The target is D-aminoacyl-tRNA deacylase from Hydroidolina, an enzyme that removes D-amino acids mistakenly attached to tRNA. The site is built around its C-terminal strand, with a helix and neighbouring strands and loops alongside.

Target sequence: MSSLVGKCIMQQCLSAKLMVKPAEGDDSPAQYVQINQGVVVFICFLKDAAIDHLPKIVKSILEVRLSFSEENQKRVSIMDLPGDVLIVPQATLGGRMKGKAIQYHNNVSKELGQQLYSDFVAQMKESFEKNRTSKPNDCVVHSGTYGNLQVLNMETNGPYTTILEF

The starting design is an 80-residue minibinder: MLPIKIKIIFPNPNGMKPLEIEAEKGEKEDTATFYINDNEIMKEYPKEEYVKVFLENYPEFKEYGLTEEDFKDLVEFLLQ

This is the structural model for those sequences.
């Protein structure tokens, strides 16, 4: 088995709300983004990840046909359904058990991770703008802030969880 | 080539069963090897035959609520 460069969890949801900026003092309230029915995409890059990997990672997430379409009576990609996407940076996906402790030594460096995440988000958004088959203005793509405290509230109608490893 | 491994968790009558699928391109051109839950199912099969052979030899995929078309799409996804 080759070493992994990234991990992704795709979680179907009825709604999700994520704090993207915590409150800072009296005059700076917390800021949130919110999606309706759609998919939450948790993403983690590992130490061997590189910019060159991003196009395939993005393509794979967008094209995997796991979302059931009642209209088509089969599974389609998230780009074929009218739904939202929330991208969440989640370094803990890179954790490995060593004894009873979790180690994160296989995670990408903070600096490269920020660049990879920023580029990943940009490529995801660009792909939705150019290639979605849903009606105009039906879908939003929101993203969390790399390195911030993340408070996520999510409602799902079942587990419907997919793990992708790259 | 960046390999892809997928695990799917579906509700089903018998409880939650993850499905873990991995595929690799074979050493010979246009062949592939498949793994289901770390078990090698097919080794070095021609691309034009692997969906048929897999459907005949691993019907358990239907327990996850996948149609034959869903599975064909997953195979293409894994070998991209």
């Amino acid at each position: 088995m080759s070493s992994l460069v990234g991990k992704c969890i795709m979680q179907q949801c009825l709604s999700a709300k994520l704090m993207v900026k915590p409150a800072e003092g009296d005059d700076s309230p917390a800021q949130y983004v919110q999606i309706n029915q759609g998919v939450v995409v948790f993403i983690c890059f590992l130490k061997d990840a590189a910019i060159d990997h991003l196009p395939k990672i993005v393509k794979s997430i967008l094209e995997v046909r796991l979302s059931f379409s009642e209209e088509n009576q089969k599974r389609v990609s998230i780009m074929d359904l009218p739904g939202d996407v929330l991208i969440v940076p989640q370094a803990t996906l890179g954790g490995r058990m060593k004894g009873k402790a979790i180690q994160y030594h296989n995670n990408v460096s903070k600096e490269l991770g920020q660049q990879l995440y920023s580029d990943f988000v940009a490529q995801m958004k660009e792909s939705f703008e150019k290639n979605r088959t849903s009606k105009p203005n039906d879908c939003v793509v929101h993203s969390g802030t790399y390195g911030n405290l993340q408070v996520l509230n999510m409602e799902t109608n079942g587990p419907y969880t997919t793990i992708l490893e790259f | 080539m960046l390999p892809i491994k997928i695990k799917i968790i579906f509700p089903n009558p018998n409880g939650m069963k993850p499905l873990e699928i991995e595929a690799e391109k074979g050493e010979k051109e246009d062949t592939a090897t498949f793994y289901i839950n770390d078990n090698e199912i097919m080794k070095e099969y021609p691309k034009e035959e692997y969906v048929k052979v897999f459907l005949e030899n691993y019907p358990e995929f239907k327990e996850y609520g996948l149609t034959e078309e869903d599975f064909k799409d997953l195979v293409e996804f894994l070998l991209q």

The binder's first strand pairs with the target's through backbone hydrogen bonds to T161, I163 and E165. Its third helix lies against target S60, V64, R65 and R75. All structures and binding effects here come from computation, and none has been measured.

## Step 1: P3L

Binder P3, just ahead of the first strand, only grazes target S2, E165 and F166. Let's talk about P3L: it is predicted to hurt binding. The variant has no reliable placement on the target. Such light contacts hardly explain that, but proline's rigidity may set up the strand's approach.

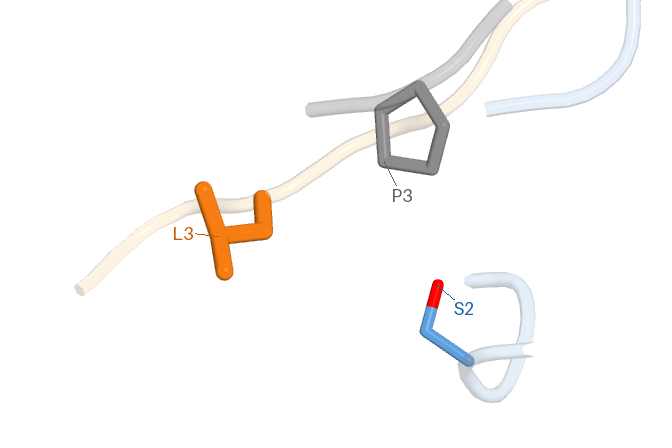
P3L near target S2, overlaid on the earlier pose, with the old side chain gray, the new one orange and target residues blue. These views use one predicted model apiece and draw its polar contacts as dashes; the text follows the consensus of the predictions, so the two can differ.

## Step 2: I9E

Binder I9 makes a backbone hydrogen bond with target T161. The thing to know about I9E is that it weakens the predicted interaction. No convincing complex emerges. Glutamate could make the same bond, but it favours strands less than β-branched isoleucine does, which may loosen the pairing.

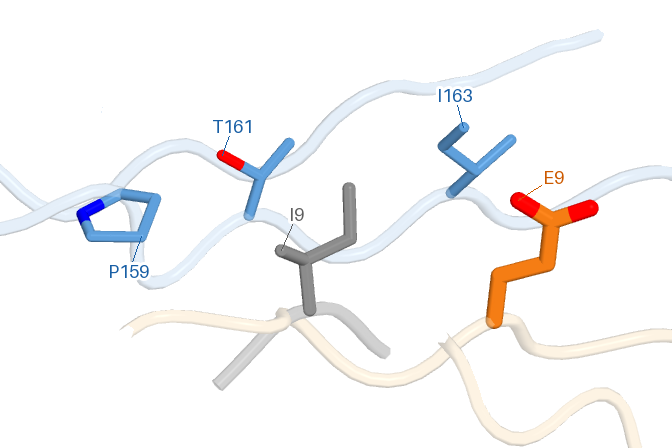
I9E overlaid on the earlier pose, beside target P159, T161 and I163.

## Step 3: P3L and F61L

P3L returns at the lightly touching proline, joined by F61L in the binder's second helix, where F61 has no consistent target contact. Predicted binding, given this pair, drops sharply, and the pose is uncertain. Since this is worse than P3L alone, F61L seems to add a cost, perhaps by underfilling the binder's core.

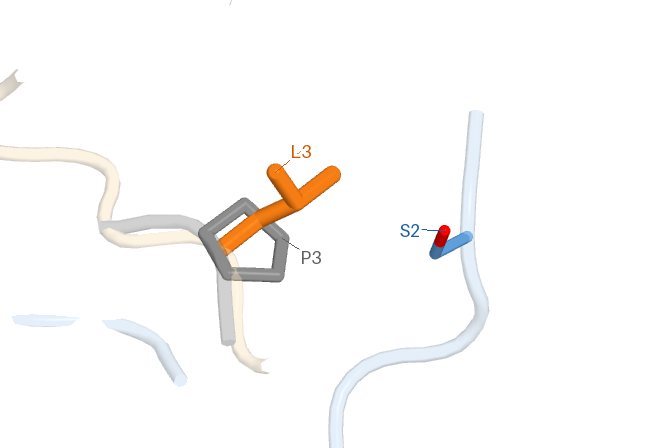
The P3L substitution near target S2.

## Step 4: K5S

Binder K5 rests against target E165 and pairs with its backbone. With K5S, the modelled association seems to hold. Serine keeps the backbone bond and adds a hydrogen bond to E165. Binder I4 also pairs with E165, while binder I4 and Q80 let go of target K56. Lysine's charge looks dispensable, but with no clear gain the starting design remains the current lead.

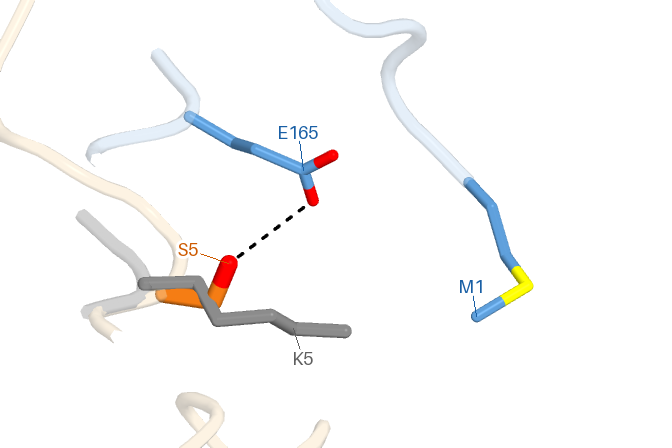
K5S with target M1 and E165.

## Step 5: P11E and P18S

Binder P11, just past the first strand, sits against target P159, while binder P18 is a loop residue with no lasting target contact. Taken together, P11E and P18S hurt predicted binding. The binder finds no dependable position. Losing both prolines may slacken the loop, though their effects cannot be separated here.

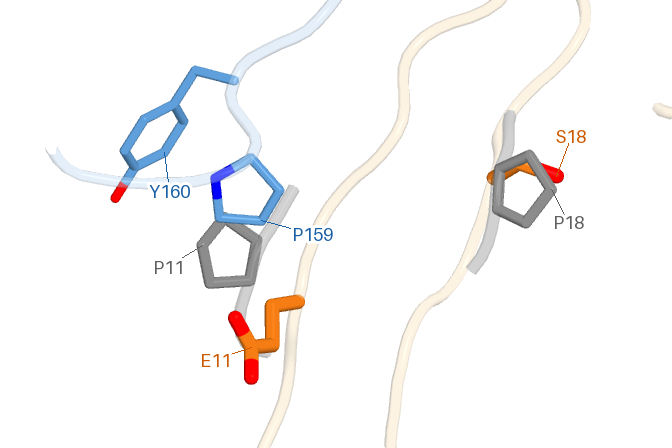
P11E and P18S, with target P159 and Y160.

## Step 6: P11S

Here only binder P11, the neighbour of target P159, changes. The thing to know about P11S is that it weakens the modelled interaction, leaving the docking unresolved. Serine, like glutamate, probably lacks both the backbone restraint and the compact nonpolar surface that proline offers here.

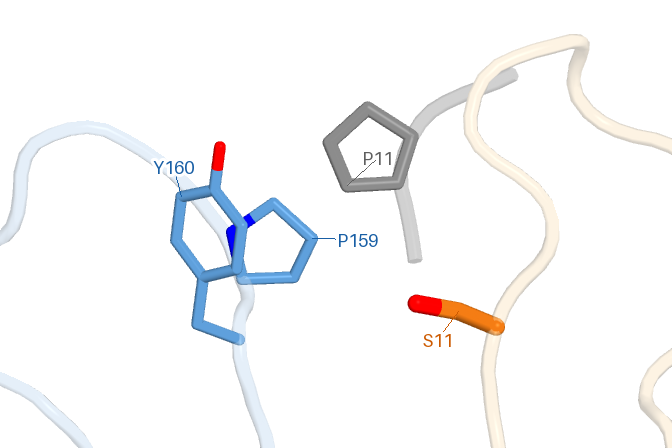
P11S overlaid on the earlier pose, beside target P159 and Y160.

## Step 7: I8H and G65R

Binder I8, in the first strand, brushes target L66 and T161, and binder G65, in a loop, just reaches target R75. Predicted binding, given I8H and G65R, rises. H8 lies against target T162 and hydrogen-bonds to it. The binder's new R65 leans on target F68 and forms a salt bridge with target E70.

Elsewhere, binder M1 settles against target V5 and H53, although the salt bridge from binder D70 to target R75 is lost, along with some contacts to target K56. Both new side chains turn marginal contacts into specific ones, so either or both could explain the gain. This becomes the current lead.

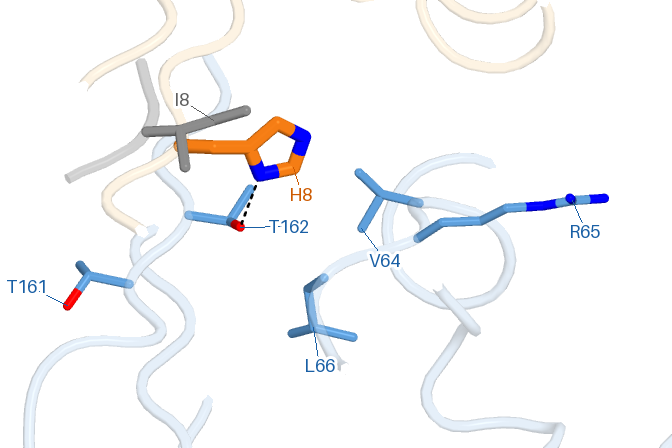
I8H among target V64, R65, L66, T161 and T162.

## Step 8: Y64R and R65I

Binder Y64 makes a backbone hydrogen bond to target R75, and binder R65 engages target F68 and E70. With Y64R and R65I, the modelled association seems to deteriorate badly. Binder R64 holds no stable contact, and I65 takes over the bond to R75 but gives up F68 and E70. Binder H8 also slips off its packing against target T162. Isoleucine cannot form the salt bridge, and the new arginine may be unwelcome near target R75; either could contribute.

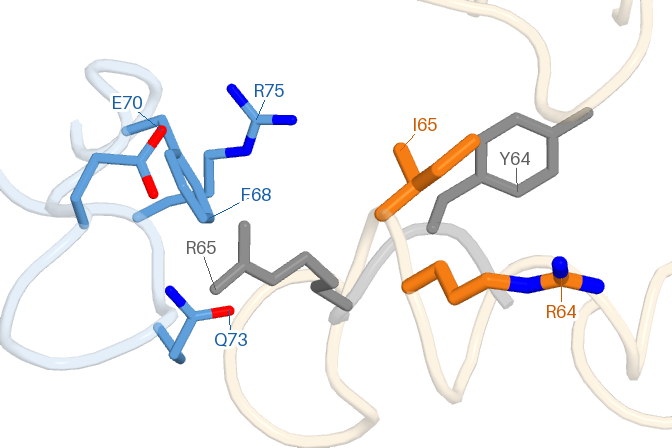
Y64R and R65I with target F68, E70, Q73 and R75.

## Step 9: K7F and P18R

Binder K7 pairs with the backbone of target I163 and lies against that residue, while binder P18 skims target P159. Let's talk about K7F with P18R: the pair is predicted to hurt binding severely. No trustworthy pose remains. A rigid ring may fit poorly in the paired strand, but the lost proline could matter too.

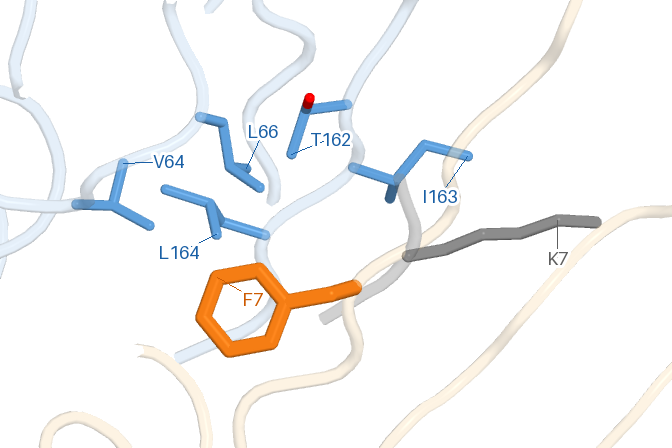
K7F with target V64, L66, T162, I163 and L164.

## Step 10: K7N

This time binder K7, the partner of target I163, changes alone. K7N greatly weakens the predicted interaction, and the binder cannot be placed with confidence. Lysine's long, flexible stem probably suits the surface of I163 in a way that neither phenylalanine nor short, polar asparagine reproduces. Asparagine is also a poor strand former.

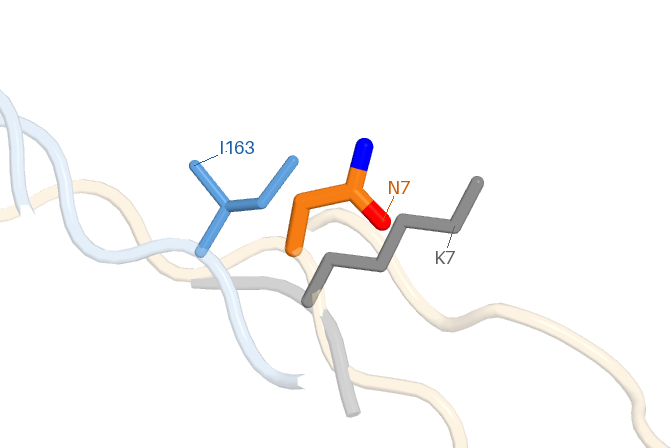
K7N beside target I163.

## Step 11: F77M

Binder F77, in the third helix, rests on target S60 and V64. Computed binding, given F77M, rises. Methionine keeps both partners. Binder E69 gains a salt bridge with target R65, while binder I6 loses touch with target T162. A flexible hydrophobic side chain may let the helix seat better than a ring does. F77M joins I8H and G65R in the current lead.

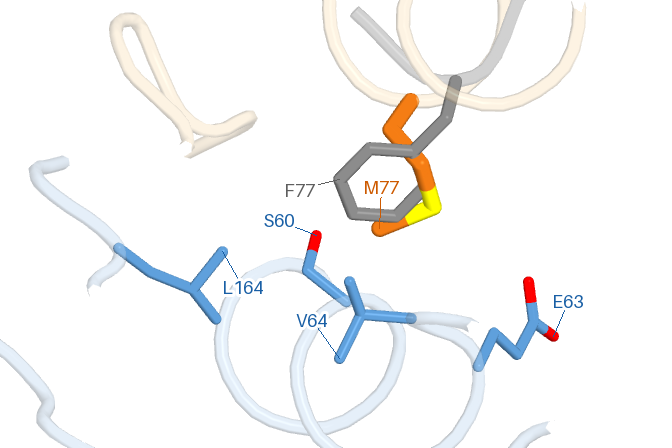
F77M with target S60, E63, V64 and L164.

## Step 12: P11F

In the current lead, binder P11 contacts both target P159 and Y160. With P11F, the modelled association seems to deteriorate markedly, and no clear binding mode survives. Acidic, small polar and now aromatic replacements have all fared worse, which suggests that proline's shape and backbone restraint matter more than hydrophobicity alone.

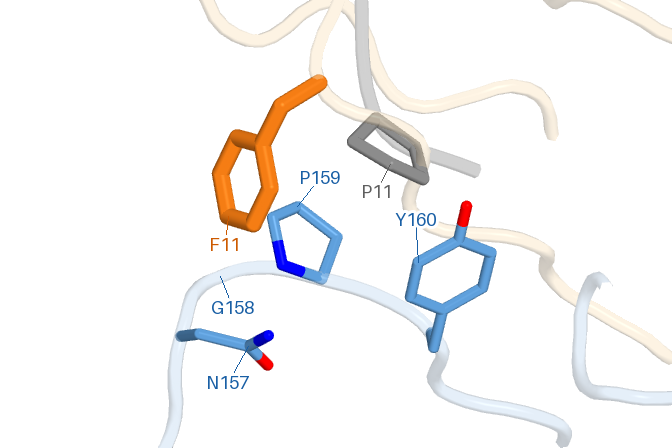
P11F overlaid on the earlier pose, beside target N157, G158, P159 and Y160.

## Step 13: I4K and D73N

Binder I4 touches target L4 and E165 and pairs with the E165 backbone, while binder D73 forms a salt bridge with target R65. Together, I4K and D73N leave predicted binding about unchanged. K4 keeps the backbone bond and lies against target L4 and F166, its stem apparently standing in for isoleucine. N73 still touches target R65 but loses the salt bridge. Both may be tolerated, or their effects may cancel. Neither is carried forward.

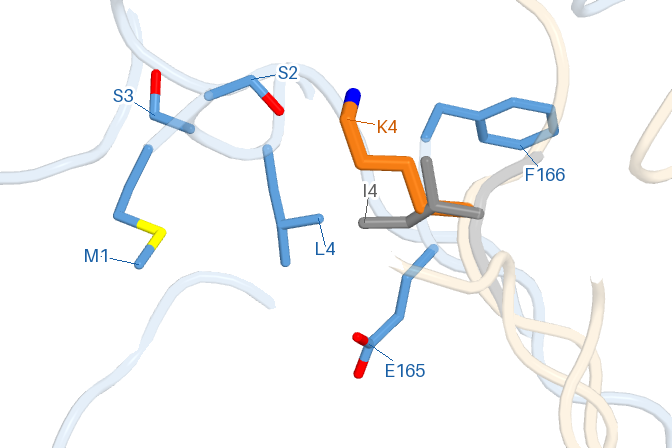
I4K with target M1, S2, S3, L4, E165 and F166.

## Step 14: L2F

Binder L2 now sits against target K56. The thing to know about L2F is that it greatly weakens the predicted interaction. The ring reaches target V5, H53, K56 and F166, but binder M1 loses its packing on V5 and H53 and its backbone bond with H53. Phenylalanine appears to gain its contacts by evicting a better-placed neighbour.

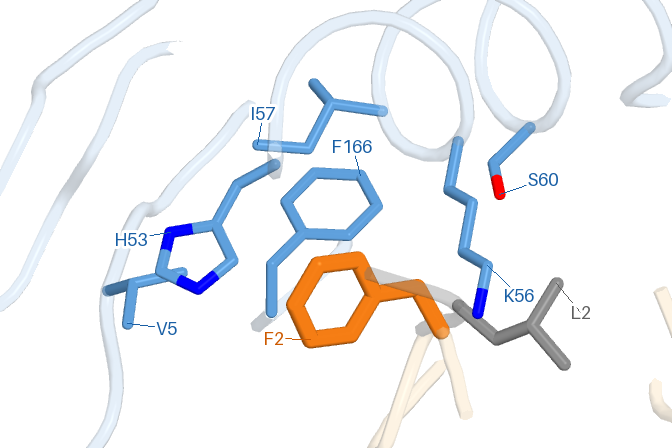
L2F among target V5, H53, K56, I57, S60 and F166.

## Step 15: K5G and D73N

Binder K5 pairs with target E165, and binder D73 bridges to target R65. Predicted binding, given K5G and D73N, drops steeply, with no credible pose. D73N was accommodated alongside I4K, so suspicion falls on glycine, though it is not tested alone. Unlike serine, which was tolerated here, it may leave the strand too flexible to pair.

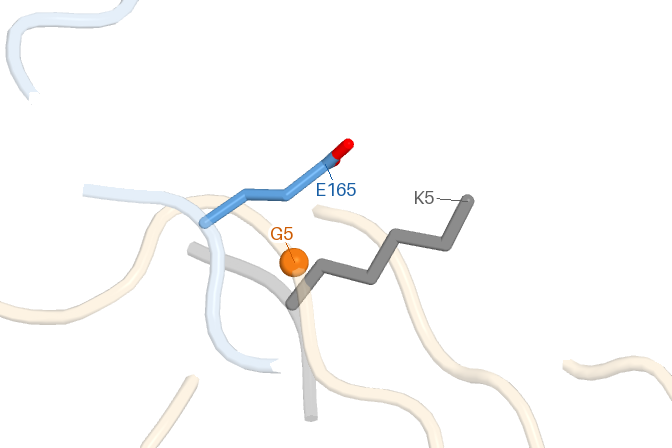
K5G beside target E165.

## What this target wants

The best design carries I8H, G65R and F77M. Its predicted binding is far better than the starting design's, and its interface is modelled with confidence.

Final sequence: MLPIKIKHIFPNPNGMKPLEIEAEKGEKEDTATFYINDNEIMKEYPKEEYVKVFLENYPEFKEYRLTEEDFKDLVEMLLQ

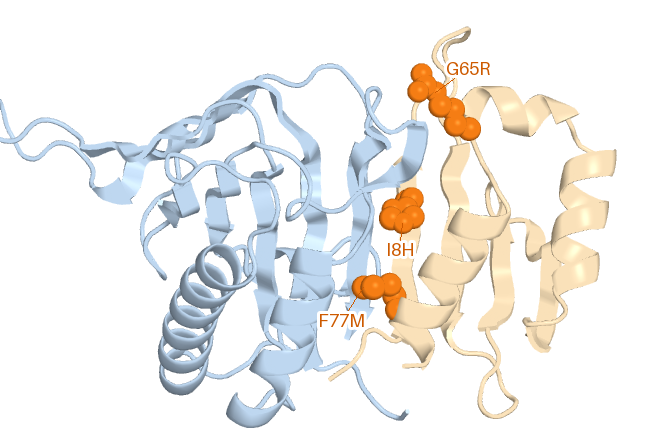
The final complex, with the target pale blue, the binder pale orange and the side chains that differ from the start as orange spheres.

The predictions favour a well-ordered binder strand, from positions 4 to 9, paired along target Y160 to E165. They prefer lysine at 7 against target I163 and isoleucine at 9, and the best design has histidine at 8 hydrogen-bonding to target T162. Positions 4 and 5 look more forgiving. Prolines at 3 and 11 flank the strand and are best kept, as is leucine at 2, which leaves binder M1 room to reach target V5 and H53.

Away from the strand, the models favour flexible, hydrophobic methionine at 77 over target S60 and V64. Arginine at 65, which arrived with H8, rests on target F68, although its salt bridge to target E70 is absent from the final model. Acidic binder residues meet the target's arginines, with E69 and D73 at R65, and D70 once again at R75.

The predictions argue against aromatic rings at 2 and 11, asparagine at 7 and glutamate at 9. Less certainly, they discourage glycine at 5, phenylalanine at 7, leucine at 61 and replacing binder Y64 and R65 together.